# Substitutions in a minibinder against ribosomal protein bS20

The target is bS20, a protein of the small ribosomal subunit, from an Acidobacteriota bacterium. Its binding site is mostly helical and rich in basic side chains, with nonpolar residues lying among them.

Target sequence: MPNVKSAEKRMRQNVRRRSNNRRRRSEMRTEIKRFRQLLSDKKVDDARDVLKGVYSVIDRTAQHGVIHSNTAARYKSRLAKHLNESAS

Starting binder, 88 residues: MSEEEKIQKLLEKGKEIYKEFEELKKVFPSLSKEEKKKRYQEIEKKFDQVVAEYYKSKSPEEKKELKKLIRKLYDEEDKLMMDLIDVQ

A model of the two together, with the target as the first chain:
């Protein structure tokens, strides 16, 4: 009966997929936290310098389907707005 | 309505939004993923209306306190965003 072997393969793929998704969310969270900490420390120029890298991580996270594309756009927009108010 | 009265009303609305952030922060951990997204987007929309009206004002000196409050509101918004990421 091939169905047992196919189900086992599918379960292993699901475990790997969930692990990768948690890793990608964690990476995204870490980069946003770094940016946020720089703003909290009043290091606005440093926060500006890392923002492109933060966008890249958010975009990759959306490309892998971990978050929806409009969620990614929303996060990027809100971080940019926070930077702009901190700089002015 | 005078420009000063408009700015004072915006300041009052911003203070109401700040209280709403503090109340939401208390319940946010117990909300479902979809409720978190909904509540975050609702308060984000209210905040954006205040920011939009703030930028229409031509009186920088009169809106000094509102500018300070807006910076605090971005700090509170980012805290909720970090929590929302953890449940993605």
């Amino acid at each position: 009966m091939p169905n047992v072997k196919s189900a086992e393969k599918r379960m292993r793929q699901n475990v790997r997929r969930r692990s990768n998704n948690r890793r990608r969310r964690s990476e995204m969270r870490t980069e946003i936290k770094r940016f946020r900490q720089l703003l909290s420390d009043k290091k606005v120029d440093d926060a500006r310098d890392v923002l492109k890298g933060v966008y890249s991580v958010i975009d990759r996270t959306a490309q892998h389907g971990v978050i929806h594309s409009n969620t990614a756009a929303r996060y990027k927009s809100r971080l940019a707005k926070h930077l702009n108010e901190s700089a002015s | 309505m005078s420009e000063e009265e408009k700015i004072q009303k915006l300041l009052e609305k911003g203070k109401e939004i700040y209280k709403e952030f503090e109340e939401l922060k208390k319940v946010f951990p117990s909300l479902s993923k979809e409720e978190k997204k909904k509540r975050y987007q609702e308060i984000e929309k209210k905040f954006d209306q205040v920011v939009a009206e703030y930028y229409k004002s031509k009186s920088p000196e009169e809106k000094k306190e509102l500018k300070k409050l807006i910076r605090k509101l971005y700090d509170e918004e980012d805290k909720l965003m970090m929590d929302l990421i953890d449940v993605q």

In the starting complex, binder helix 2 faces target R74, R78, K81 and E85. Binder helix 3 runs from target E85 and H82, past Y75 and L79, to the stretch between M28 and R36. All structures and changes in binding described here come from computation, and none is measured in the laboratory. Each mutant is built on and compared with the reference, meaning the best design up to that point.

## F47→Y/Y74→M/D75→S

Binder F47 grazes target R78, binder Y74 lies against target K81, H82 and E85, and binder D75 hydrogen-bonds to target H82. What the three substitutions do is sharply reduce predicted binding. The mutant has no reliable placement on the target, so the loss cannot be traced to any one of them. The starting design remains the reference.

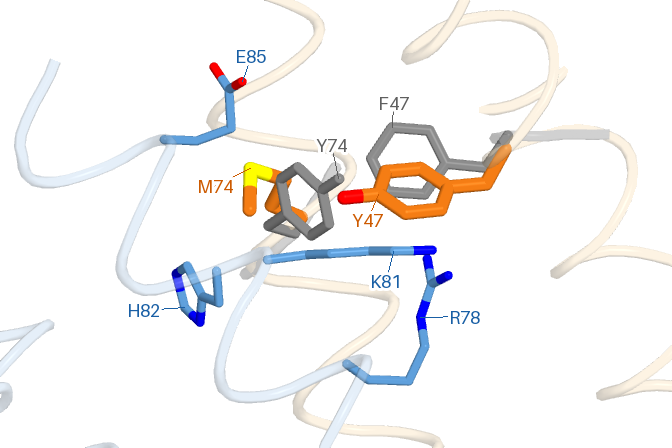
Y74→M and F47→Y near target R78, K81, H82 and E85, with old side chains gray, new ones orange and target residues blue. The close-ups each come from a single predicted structure, whose polar contacts are dashed; the text follows the consensus of the predictions, so the two can differ.

## Y74→M/D78→M

Binder Y74 contacts target K81, H82 and E85, while binder D78 touches target R36 and hydrogen-bonds to H82. The prediction marks this mutant as probably a better binder.

Binder M74 keeps the contacts with target H82 and E85. Binder M78 gives up the hydrogen bond but reaches target F35 and L79 as well as R36 and H82, and binder E77 now hydrogen-bonds to that histidine. Methionine plausibly suits this partly nonpolar patch better than a carboxylate, although the two substitutions are not separated here. Both enter the reference.

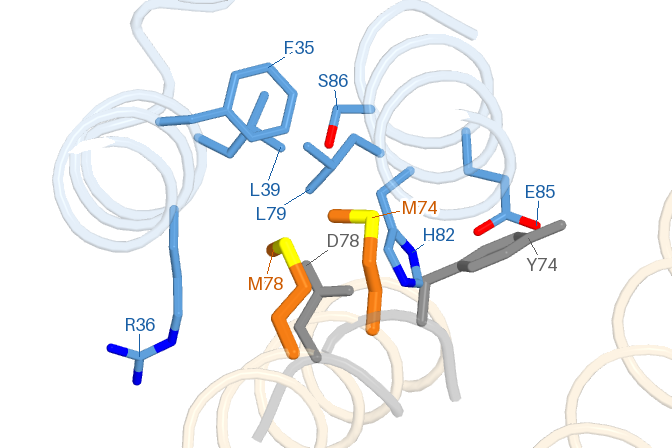
D78→M and Y74→M with target F35, R36, L79, H82 and E85.

## F47→G/E77→R

Binder F47 only brushes target R78, whereas binder E77 forms a salt bridge with it and a hydrogen bond with target H82. Were the binder to take on both substitutions, the expected result would be a large loss of binding. No dependable complex emerges. Arginine could repel target R78, and glycine could destabilize helix 2.

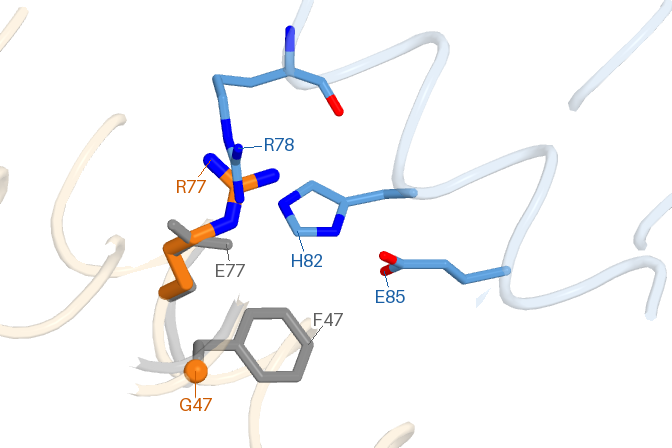
E77→R and F47→G with target R78, H82 and E85.

## E77→Y/M82→E/I85→V

Binder E77 engages target R78 and H82. Binder M82 covers target R29, I32 and K33, and binder I85 covers target R25, M28, R29 and Y75. Under these substitutions, the modelled interface becomes much weaker, and its geometry is uncertain. Removing a salt bridge, placing a charge near target I32 and shortening a packed side chain may each contribute.

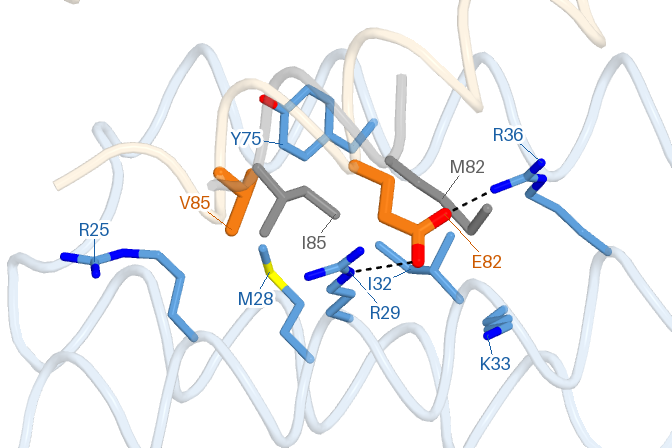
I85→V and M82→E with target M28, R29, I32, K33 and Y75.

## K67→T

Binder K67, in helix 3, hydrogen-bonds to the backbone of the target's last residue, S88. For K67→T, the computed verdict on binding is strongly unfavorable. The binder no longer settles convincingly on the site. Threonine is probably too short to reach the target's terminus, though one hydrogen bond hardly explains so large an effect.

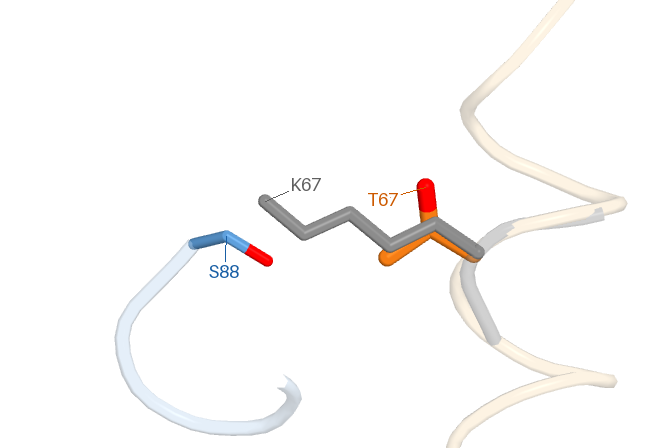
K67→T beside target S88.

## R71→S

Binder R71, one helical turn along, hydrogen-bonds to the backbone of target S86 and S88. The R71→S mutant is predicted to bind less strongly. Serine makes no persistent contact, and the binder sits differently on the target, which suggests that a side chain this small cannot hold this part of helix 3 in place.

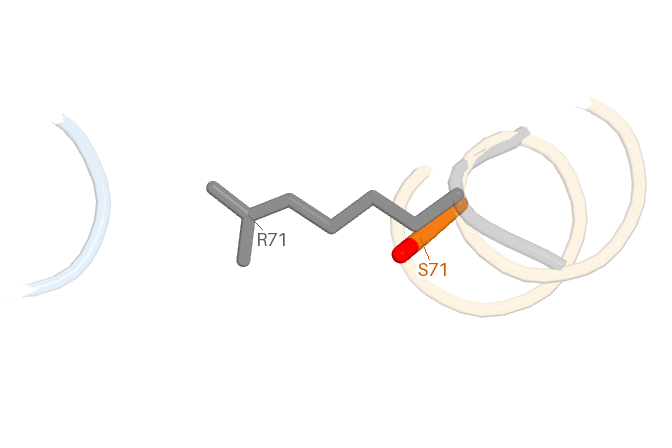
R71→S, with no target residue near enough to be drawn.

## M78→F/Q88→E

Binder M78 nestles among target F35, R36, L79 and H82, and the binder's terminal Q88 rests on target I67. What this pair does is greatly lower predicted binding, leaving no well-defined complex. A rigid ring may not fit where flexible methionine does, but its effect is not separated from that of the glutamate.

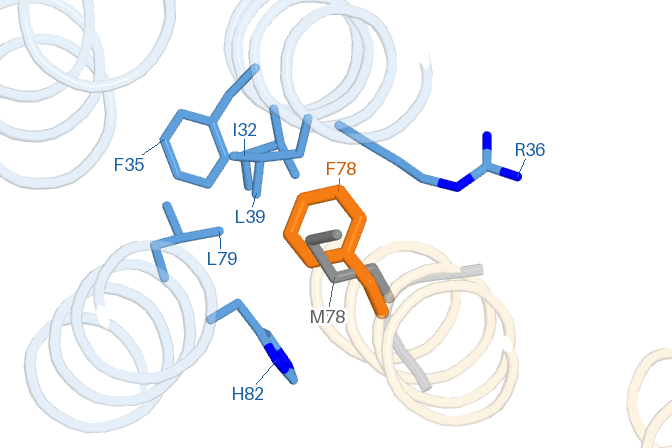
M78→F among target I32, F35, R36, L39, L79 and H82.

## M81→E

Binder M81, in helix 3, lies against target Y75 and L79. The prediction marks M81→E as probably a far worse binder, with no trustworthy docked arrangement. The likely cause is that a carboxylate against these largely nonpolar side chains must shed water while also forfeiting the methionine's packing.

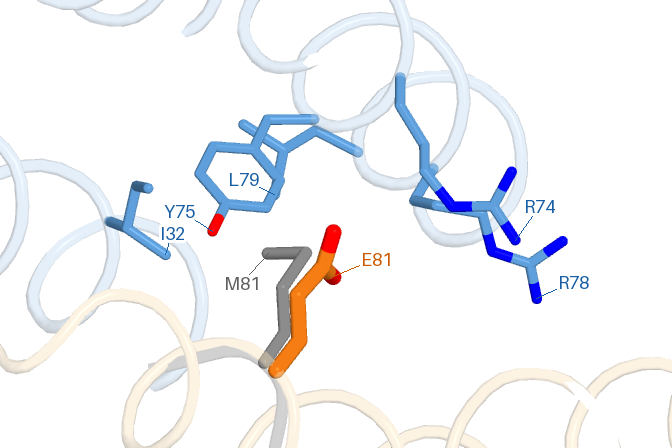
M81→E with target I32, R74, Y75, R78 and L79.

## M74→W/D75→L/M78→D

Binder M74 touches target H82 and E85, binder D75 forms a salt bridge with target R36, and binder M78 covers the patch around target F35 and L79. Were the binder to adopt all three substitutions, a large loss of binding would be expected. The new contacts cannot be read reliably. Tryptophan's bulk, the missing salt bridge and a charge on the nonpolar patch are all candidate causes.

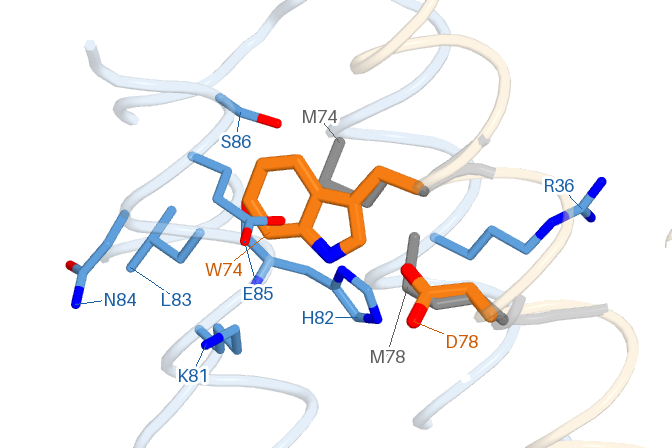
M78→D and M74→W with target R36, K81, H82 and E85.

## M74→F/M78→D/I85→D

Binder M74 and M78 both contact target H82, and binder I85 sits against target R25, M28, R29 and Y75. Under these substitutions, the computed interface becomes far weaker, and the binder's position is unresolved. Two packed nonpolar residues become short, charged aspartates, a plausible cost, while the role of the phenylalanine is unknown.

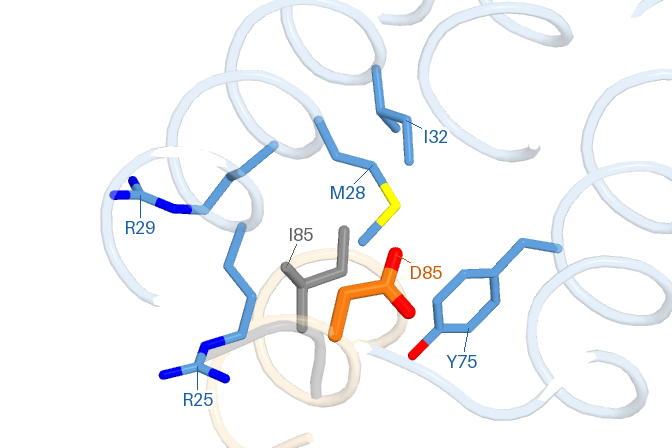
I85→D with target R25, M28, R29, I32 and Y75.

## R71→L

In the reference, which still carries only Y74→M/D78→M, binder R71 bonds to the backbone of target S86 and S88. For R71→L, the predicted verdict on binding is favorable.

Leucine loses those hydrogen bonds and packs against target E85, while binder Y54 gains both packing and a hydrogen bond with the same glutamate. Unlike serine, leucine may offer enough nonpolar surface to seat target E85 against the binder, and it is less mobile than arginine. The substitution is carried forward.

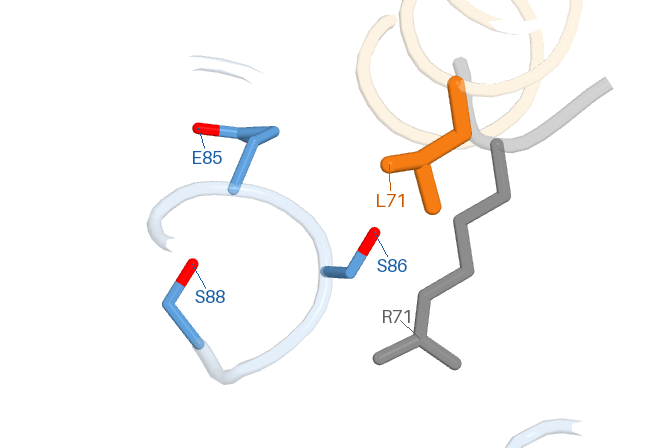
R71→L with target E85, S86 and S88.

## L71→H

Binder L71 rests on target E85. The L71→H mutant is predicted to bind much less strongly. Histidine contacts target H82 instead, and the binder shifts. Some new packing appears, but binder E44, Y55 and K67 lose their polar links to target R78, E85 and S88, respectively. The flat, polar ring apparently cannot reproduce the fit of leucine.

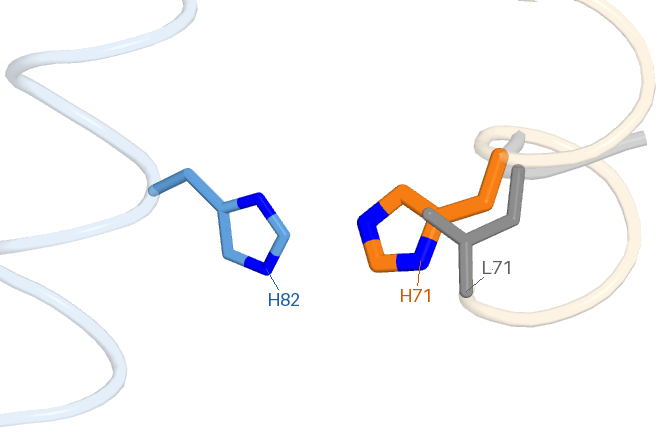
L71→H beside target H82.

## L71→R/M82→P/Q88→E

Binder L71 contacts target E85, and binder Q88 now just skims target V66. Binder M82 lies on target R29, I32 and K33, with a backbone hydrogen bond to R29. What these substitutions do is cut predicted binding severely, and no credible complex remains. Proline is a natural suspect because it breaks helical hydrogen bonding, but it is not tested alone.

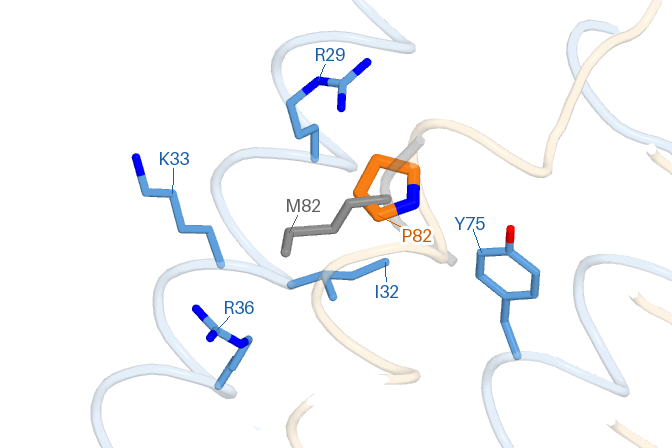
M82→P with target R29, I32, K33, R36 and Y75.

## M78→D

This substitution restores the starting residue where binder M78 meets target F35, R36, L79 and H82. The prediction marks the mutant as probably a much poorer binder, without a settled position on the target. As a single change, it shows that the modelled reference depends on M78, most likely for covering nonpolar surface that aspartate cannot.

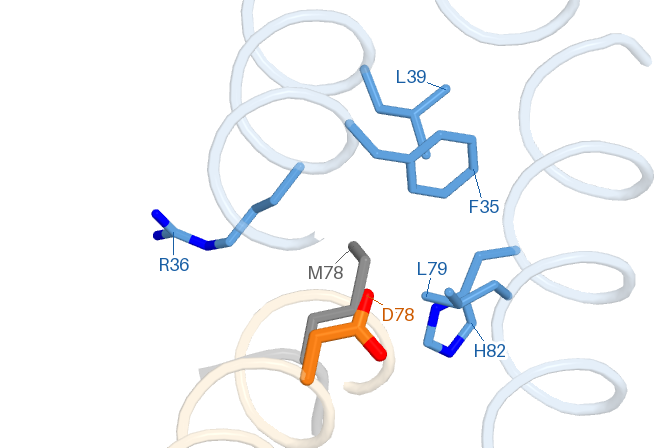
M78→D with target F35, R36, L39, L79 and H82.

## F47→Y/L71→R/Q88→E

Binder F47 and Q88 make only glancing contact with target R78 and V66, respectively, and binder L71 packs against target E85. Were the binder to take on this set, the predicted result would be a loss of binding.

Binder R71 bonds to the backbone of target E85, S86 and S88, while binder Y47 and E88 stay marginal. Binder K67 gains a salt bridge with target E85, but binder E44 loses one with target R74, and binder M81 leaves target L79. Giving up the leucine may account for the decline, in line with R71→L alone.

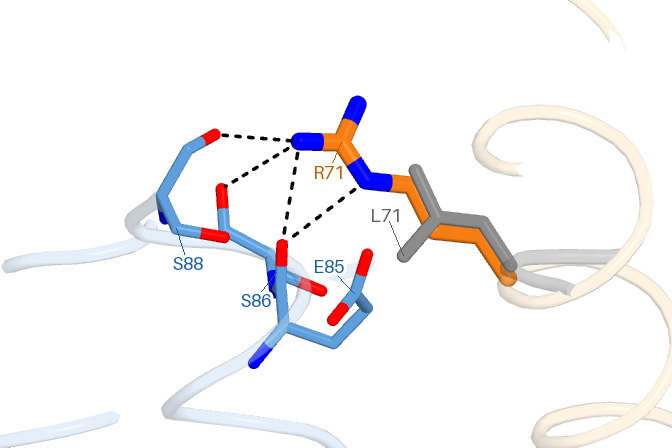
L71→R with target E85, S86 and S88.

## L11→K/F47→Y/D48→E

Binder L11, in helix 1, has no lasting contact with the target. Binder F47 grazes target R78, and binder D48 forms a salt bridge with it. Under these substitutions, the modelled interface becomes much weaker, with no reliable geometry. Lysine might disturb the binder's own fold, or the longer acid might misalign the salt bridge, but the contacts do not settle this.

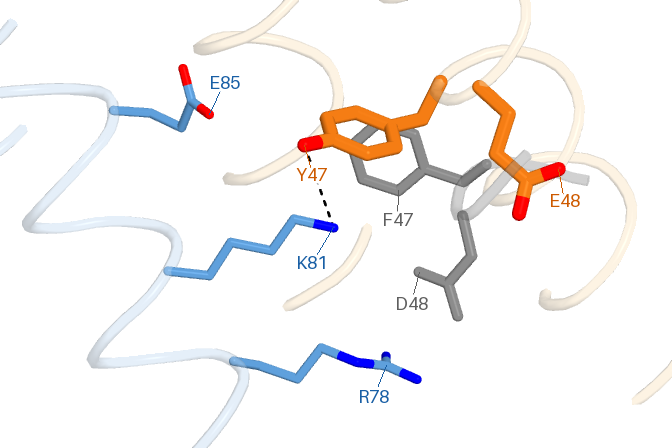
F47→Y and D48→E with target R78, K81 and E85.

## E44→R

Binder E44, in helix 2, forms salt bridges with target R74 and R78. For E44→R, the computed verdict on binding is strongly unfavorable. The new arginine lies close to target R74 and the binder shifts, separating binder M74 from target E85 and binder M78 from target F35. Exchanging two attractions for a repulsion is the likely cause.

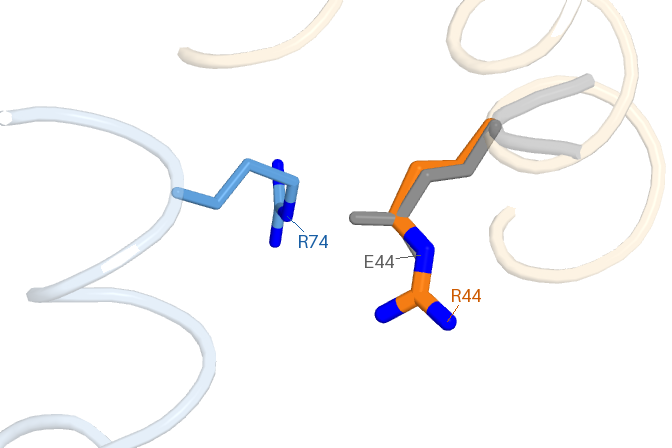
E44→R beside target R74.

## F47→Y/L80→F/Q88→E

Binder F47 and Q88 lightly touch target R78 and V66, respectively, and binder L80, in helix 3, has no regular target contact. This mutant is predicted to bind more strongly.

Binder E88 forms a salt bridge with target R74 and both packs against and hydrogen-bonds to target T71. Binder Y47 remains peripheral, and binder F80 stays off the interface. Elsewhere, binder Y40 gains a hydrogen bond to target R78, and binder M81 reaches target I32. The glutamate offers the most direct explanation, yet it makes none of these contacts in F47→Y/L71→R/Q88→E, so its benefit may depend on binder L71 or F80. All three substitutions are kept.

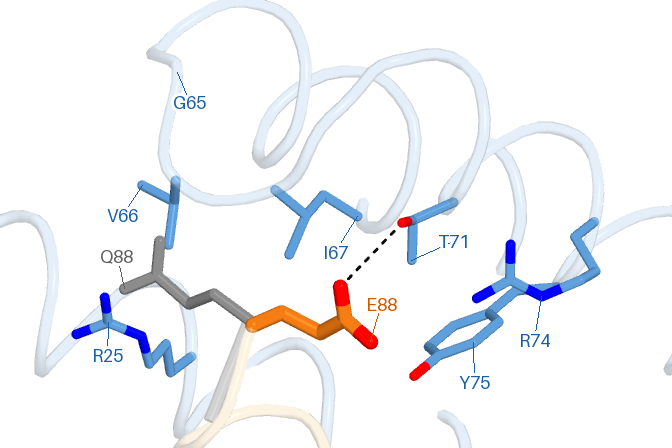
Q88→E with target V66, I67, T71, R74 and Y75.

## The resulting design

The best design overall carries F47→Y/R71→L/Y74→M/D78→M/L80→F/Q88→E. It is predicted to bind far better than the starting design, and its interface is modelled with confidence.

Final sequence: MSEEEKIQKLLEKGKEIYKEFEELKKVFPSLSKEEKKKRYQEIEKKYDQVVAEYYKSKSPEEKKELKKLILKLMDEEMKFMMDLIDVE

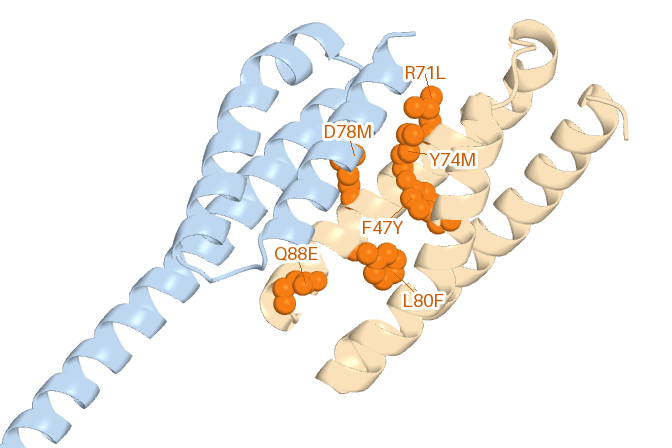
The final complex, with the target pale blue, the binder pale orange and side chains that differ from the start as orange spheres.

## What the target asks of a binder

The predictions favor a nonpolar stripe along binder helix 3. The clearest cases are L71 against target E85, M78 against target F35 and L79, and M81 against target Y75 and L79. Binder M74, M82 and I85 complete the stripe, although they are changed only in combinations.

Around the stripe, the predictions favor acids facing the target's arginines: binder E44, D48 and E77 at target R78, binder E44 and E88 at target R74, binder D75 at target R36, and binder D86 at target R29. Of these, only E44 is tested alone. The target's C-terminal end is held by binder K67, Y54 and Y55 through hydrogen bonds.

The predictions disfavor acids at binder positions 78 and 81, despite the target's overall positive charge, along with arginine at 44, threonine at 67, and serine or histidine at 71. With less certainty, they also argue against a bulky ring at 78 and against glycine or proline within the contacting helices.